User: What surface does this nanobody cover on its target, an HPr family phosphocarrier protein from Actinomycetes?

Target: MSASSELPVVLPVDLHARPAAALVRVVAGFSSTVEISQNGKQANARSVLAVIGLGARAGSTVVVRATGDDAEAALNAVASTLENTE

Starting nanobody: QVQLQESGGGLVQAGGSLRLSCAASERLSNRWTVGWFRQAPGREREFLAQIFLGKGRTYYAESVKDRTTISRDNAKNTVYLEMNNLNADDTGIYFCAAYDPFDLSKPELWDYWGQGTQVTVSS

A model of the two together, with the target as the first chain:
């Protein structure tokens, strides 16, 4: 049985290639589907290009949504990764 | 290069509590995650808890969340696991593990593991 969770995250830096790659690596460790959205755009968090394509800027908020058996764990890991990008 | 060292294991009376420490050989930055696992004889390694070092978010396995706390002391480069109301099923080797999500050279998350510390719960 699948579960769904979501969490808003304020970005400390622009969501460019390096944070996107780290995020994709983290998501690969979970079975859940993870989606990041902002301003009506959505990105599958398993695709670096989709994530970068959001154009999300430092200081703005994205919403992370995870669906699956490990959704809560995946959500927390993705949120932590986004929050601690340097 | 990062080495993890568990301590605080031993013999514990049923109904009692444990407090384990995981010391890192160097400071782990805010992007790291540290977790605790255990392995009982004849069983697969089981996730217990993790702490995301940035904002300190925590996540617990459902089976233990009501009696378990993971915490950290950044000044000592140490993460702790506390578990109350122990029973015989809690007997096993407890492992500390960690990963850096930005280490893109690694294909899987839990990259670093301690040697483990034995916890034995007596009746």

Reply: It covers a mostly helical face, running from R18 to V26 and from E72 to the target's C-terminal tail. CDR3 lies around the target's R25, CDR2 follows the last helix, and CDR1 reaches the tail. Numbering is sequential along each chain, not an antibody scheme. All structures and binding effects here are model predictions, and experiments could show otherwise.

User: With the starting design as the template, how does F52L/L104P fare?

Reply: It ranks far worse. In the template, F52 in CDR2 rests against the target's N76, A77 and S80, and L104 in CDR3 against A21 and R25. The mutant cannot be placed reliably. Proline may distort CDR3, but the two replacements' effects cannot be separated.

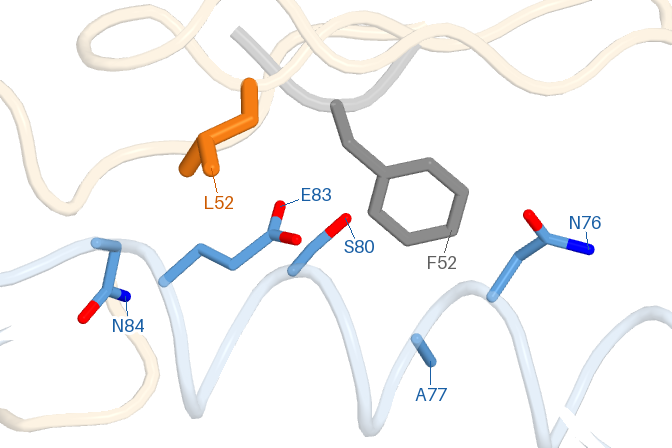
F52L near target N76, A77 and S80, with the old side chain gray, the new one orange and target residues blue. These views use one predicted model apiece and draw its polar contacts as dashes; the description keeps to bonds found in a majority of the models.

User: What about R31N/P101W?

Reply: The calculation strongly disfavors it. R31 in CDR1 forms a salt bridge with the target's E86, though it also lies near the like-charged R18. P101 in CDR3 has a backbone hydrogen bond with R25. The mutant's position is uncertain, and either the lost charge or tryptophan's bulk could be responsible.

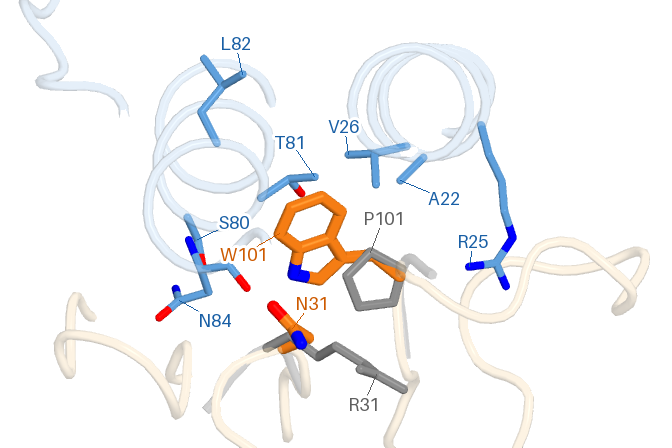
R31N/P101W overlaid on the template's pose, near target R25, T81 and N84.

User: And T58H/P101W?

Reply: The predicted effect is strongly negative, again without a dependable binding mode. T58 in CDR2 only grazes the target's N76. Since this mutant shares tryptophan with the previous one, crowding at 101 is a reasonable suspicion, though neither isolates it.

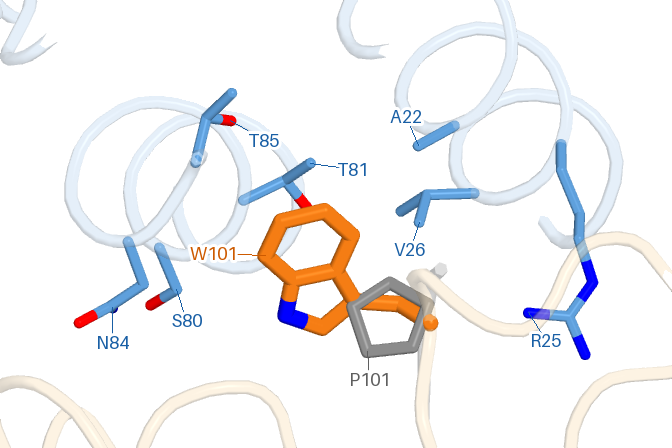
P101W near target A22, R25 and T81.

User: What does F52L/T58S do?

Reply: This mutant ranks worse. L52 still lies against the target's N76 and A77 but loses S80, and S58 makes no lasting contact. The binder's P101 now meets T81. Thinner packing along the helix might matter, but the cost cannot be assigned to either replacement.

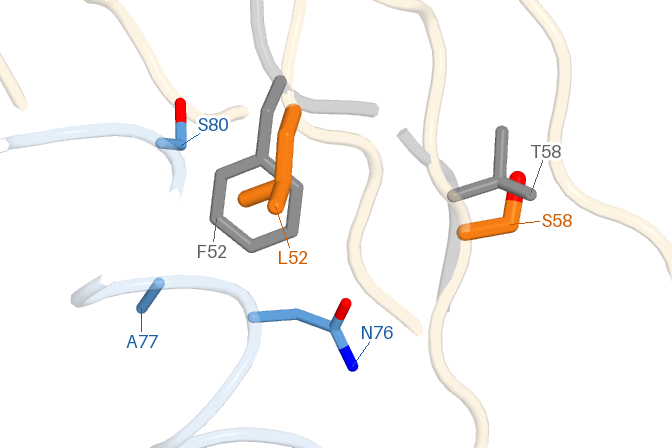
F52L/T58S near target N76, A77 and S80.

User: How about P101S alone?

Reply: It is disfavored by the calculation. Serine keeps the backbone hydrogen bond with the target's R25, and the binder's N30 gains one with N84, but the salt bridge from R31 to E86 disappears. A more flexible CDR3 may be shifting its neighbors.

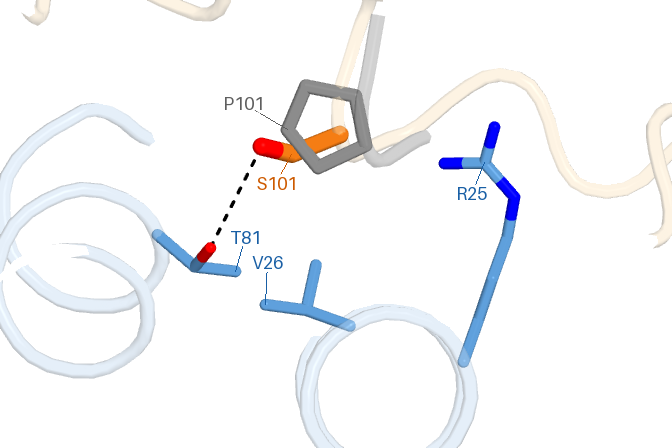
P101S near target R25, V26 and T81.

User: And R31K?

Reply: The ranking is essentially unchanged, so the template stays. Lysine keeps the positive charge but only brushes the target's N84. It gives up both the attraction to E86 and the closeness to R18, and those changes may roughly cancel.

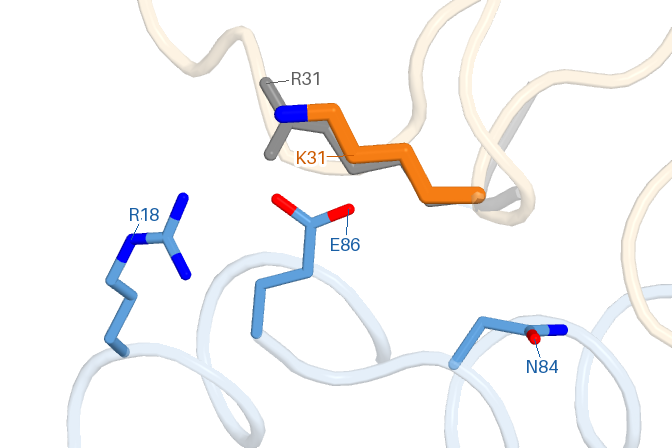
R31K near target R18, N84 and E86.

User: What happens with L109Y?

Reply: The predicted effect is negative. L109 in CDR3 fits against the target's R25 and V26, whereas tyrosine reaches to F30. The binder's Y99 takes up the vacated contacts, but E108 loses its backbone hydrogen bond with R25. The larger ring seems to disturb the loop's hold on that arginine.

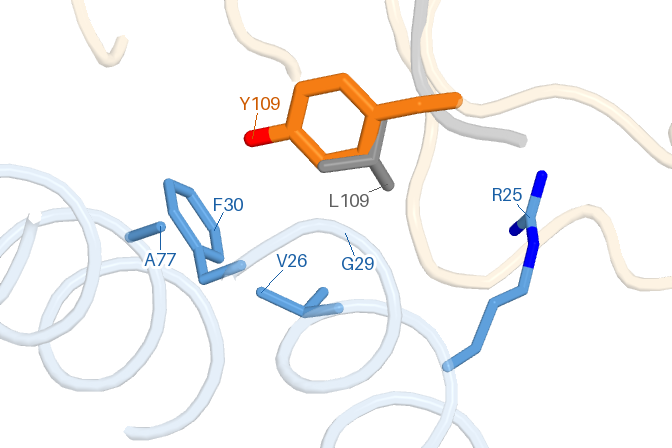
L109Y near target R25, V26 and F30.

User: And F52G?

Reply: It ranks far better and becomes the template. Glycine gives up the ring's packing on the helix and only skims the target's S80 and N84. In exchange, the binder's R57 settles against A79 and S80, and K55 trades its salt bridge with E83 for a backbone hydrogen bond with N84. In CDR3, P101 loses its bond with R25 and lies against T81, which F102 leaves. Removing the ring probably lets CDR2 sit closer to the helix.

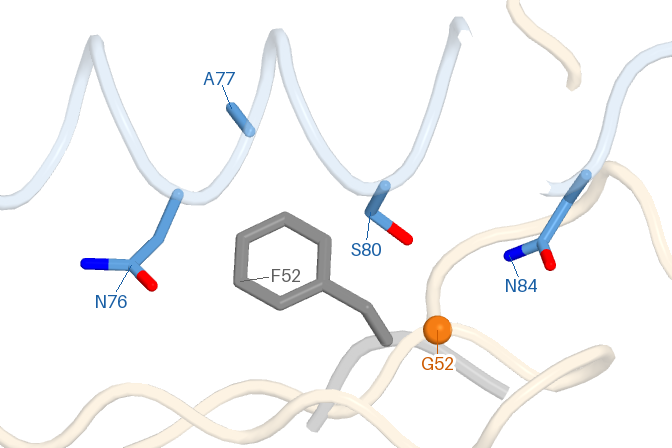
F52G near target N76, A77, S80 and N84.

User: On this template, what does Y99D/L104R do?

Reply: The calculation disfavors it heavily and finds no trustworthy arrangement. Y99 in CDR3 lightly touches the target's R25, V26 and A77, while L104 covers A21 and R25. Both replacements put charge near nonpolar surface, and R104 could also repel R25, but either might be the cause.

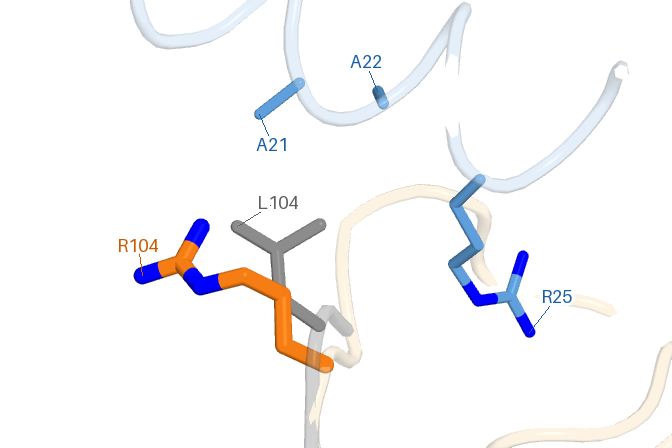
L104R near target A21, A22 and R25.

User: What about P101S with G52 in place?

Reply: It ranks far worse. Proline's packing against the target's T81 becomes a hydrogen bond from serine, and the binder's N30 gains a backbone hydrogen bond with N84. Those contacts do not explain the drop, though losing proline's rigidity may contribute.

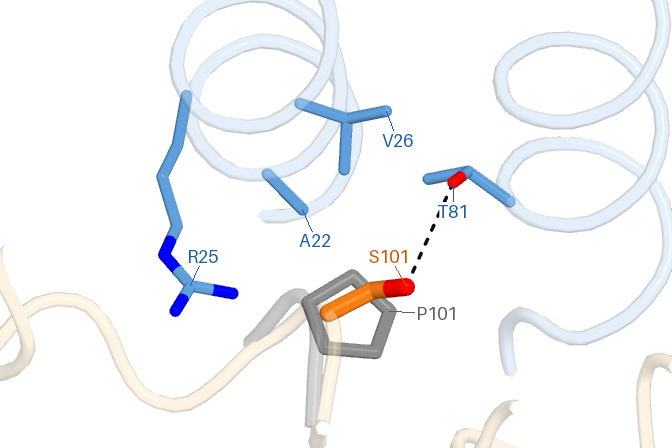
P101S near target A22, R25, V26 and T81.

User: And P101K/D111E?

Reply: The predicted effect is sharply negative, and the docking is uncertain. Lysine puts a long, charged chain where proline meets the target's T81. Glutamate keeps the charge of D111, the CDR3 salt-bridge partner of R25, but changes its reach. Their separate contributions are unknown.

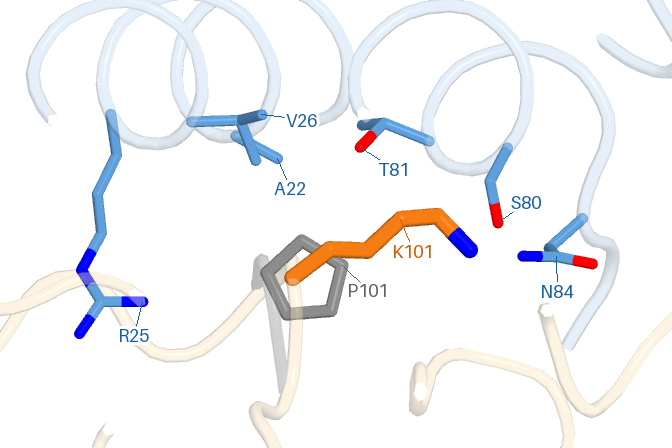
P101K near target R25, T81 and N84.

User: How does P101Y fare?

Reply: It is strongly disfavored, with no reliable placement on the target. Here the replacement stands alone, and it suggests that the space beside the target's T81 suits a compact residue better than an aromatic ring.

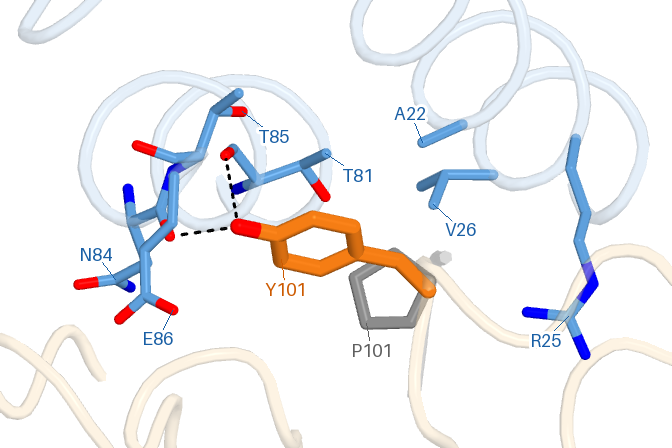
P101Y near target A22, R25, T81 and N84.

User: What about R31K/P101S?

Reply: This pair ranks better and is carried forward as the template. S101 hydrogen-bonds to the target's N84 in place of proline's contact with T81. K31 no longer has arginine's closeness to R18, and it makes a backbone hydrogen bond with N84. The main chains of the binder's N30 and K31 pair with that of T85, while W32 and T33 also bond to N84. Meanwhile K55 releases N84, R57 leaves S80 and F102 leaves P19.

The replacements appear to cooperate. Serine alone ranks far worse on the same template, so lysine makes the difference in its presence, yet lysine alone is neutral on the starting design. Together they may let CDR1 line up with the target's tail.

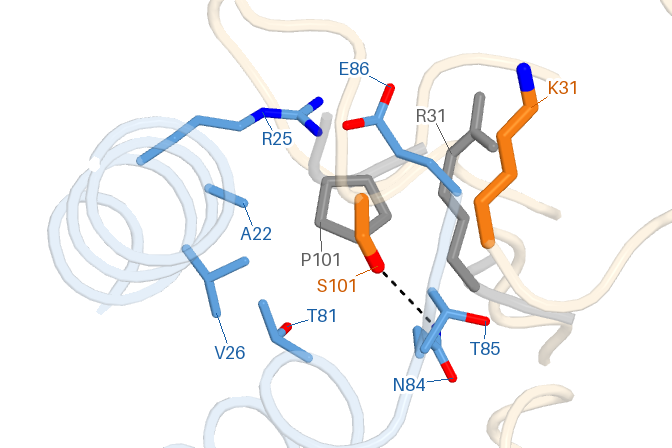
R31K/P101S near target T81, N84, T85 and E86.

User: Next, what does Y99G do?

Reply: It ranks far worse, and the complex is no longer well defined. Y99 has only glancing contact with the target's R25, V26, A77 and T81, so its ring may matter more for supporting CDR3. Glycine would remove that support and loosen the backbone.

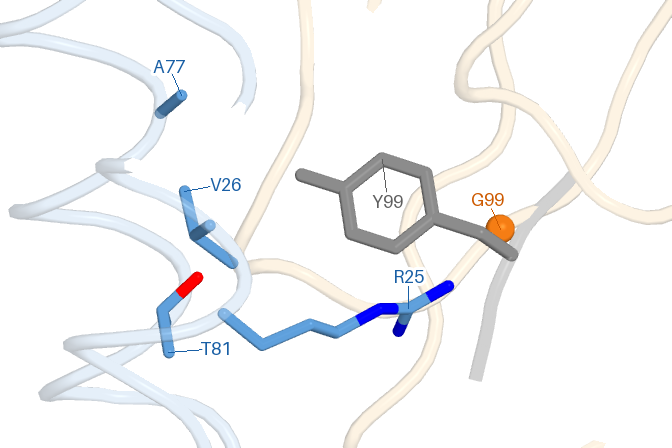
Y99G overlaid on the template's pose, near target R25, V26, A77 and T81.

User: And W32R?

Reply: The calculation strongly disfavors it. This CDR1 position keeps its backbone hydrogen bond with the target's N84, so the contacts offer no explanation. Perhaps an aromatic side chain braces the loop in a way that flexible, charged arginine cannot.

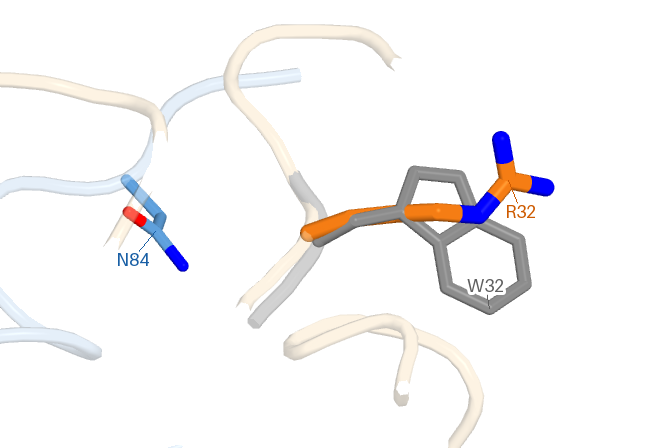
W32R beside target N84.

User: What happens with K31H?

Reply: The predicted effect is large and negative. Histidine only brushes the target's N84, and the bonds that the binder's residues 30 to 33 make with N84 and T85 are lost. K55 returns to N84, R57 to S80 and S101 to T81, apparently without compensating. The shorter, stiffer side chain seems unable to keep CDR1 aligned with the tail.

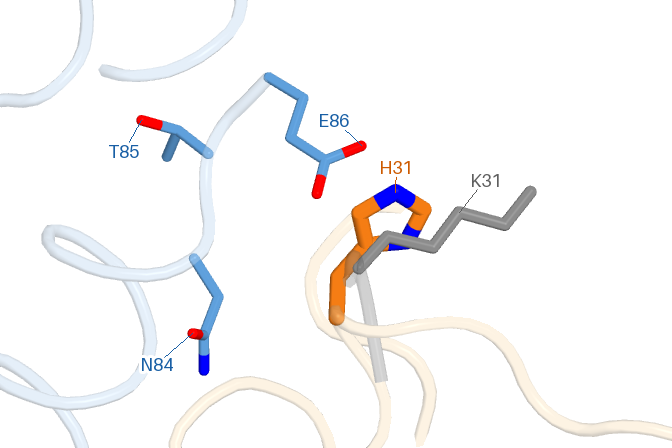
K31H near target N84, T85 and E86.

User: How about G52N?

Reply: It ranks far worse. Asparagine presses on the target's S80 and hydrogen-bonds to N84, while the binder's R57 gains contact with N76 and F102 with T81. However, N30 and K31 lose their backbone bonds to the tail. Even a modest side chain here may displace CDR1, at a cost exceeding the local gains.

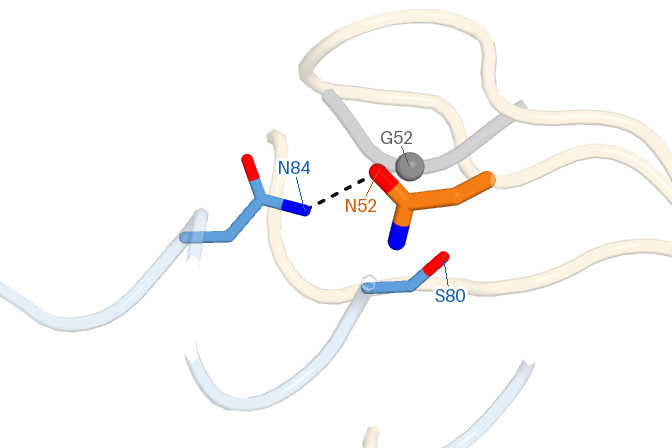
G52N near target S80 and N84.

User: And W32Y/L104I?

Reply: The predicted effect is about neutral, and the template is retained. Y32 keeps the backbone hydrogen bond with the target's N84, and I104 covers A21 and R25 as leucine does. The binder's D103 gains a backbone bond with R25, and L109 shifts from F30 toward R25. Both replacements preserve their side chain's character, which may be why the pair is tolerated.

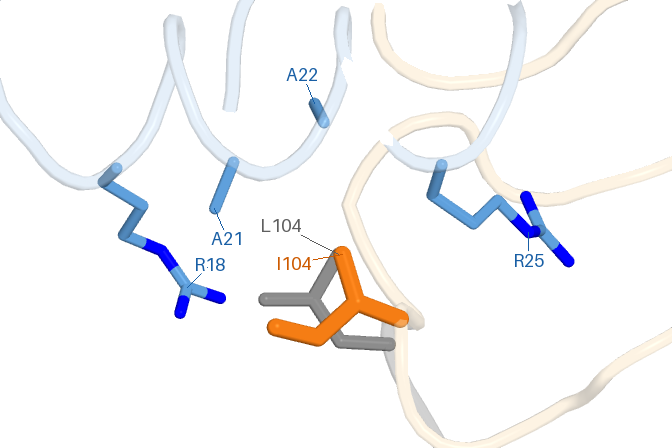
L104I near target R18, A21, A22 and R25.

User: Which design is best overall, and what does this target want from a binder?

Reply: The best carries R31K/F52G/P101S. It ranks far better than the start, and its interface is predicted with confidence.

Final nanobody: QVQLQESGGGLVQAGGSLRLSCAASERLSNKWTVGWFRQAPGREREFLAQIGLGKGRTYYAESVKDRTTISRDNAKNTVYLEMNNLNADDTGIYFCAAYDSFDLSKPELWDYWGQGTQVTVSS

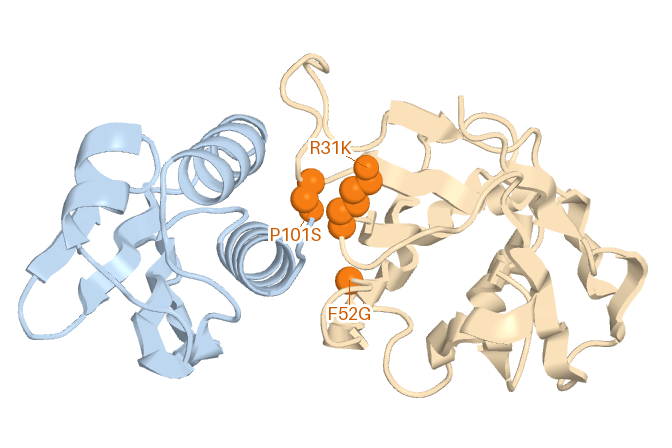
The whole final complex, with the target pale blue, the binder pale orange and side chains that differ from the start as orange spheres.

The predictions favor a binder that holds both the target's R25 and its tail. Around R25, CDR3 supplies a salt bridge from D111 and backbone hydrogen bonds through D100, K106 and E108. Nonpolar side chains flank these: F102 spans R18, A22 and the tail, L104 covers A21, and L109 meets V26 and F30. Along the last helix, the binder's Y59 lies on E72, A73 and N76, and R57 pairs with E83, although neither position is varied here.

At the tail, the calculation favors hydrogen bonds from the binder's residues 30 to 33, 53, 54 and 101 to the target's N84 and T85. That arrangement goes with glycine at 52 and with lysine at 31 alongside serine at 101. An aromatic residue at 32, tyrosine at 99 and an aliphatic residue at 104 appear worth keeping. The predictions argue against a side chain at 52, bulk at 101 or 109, histidine at 31, arginine at 32, glycine at 99, and serine at 101 without its lysine partner.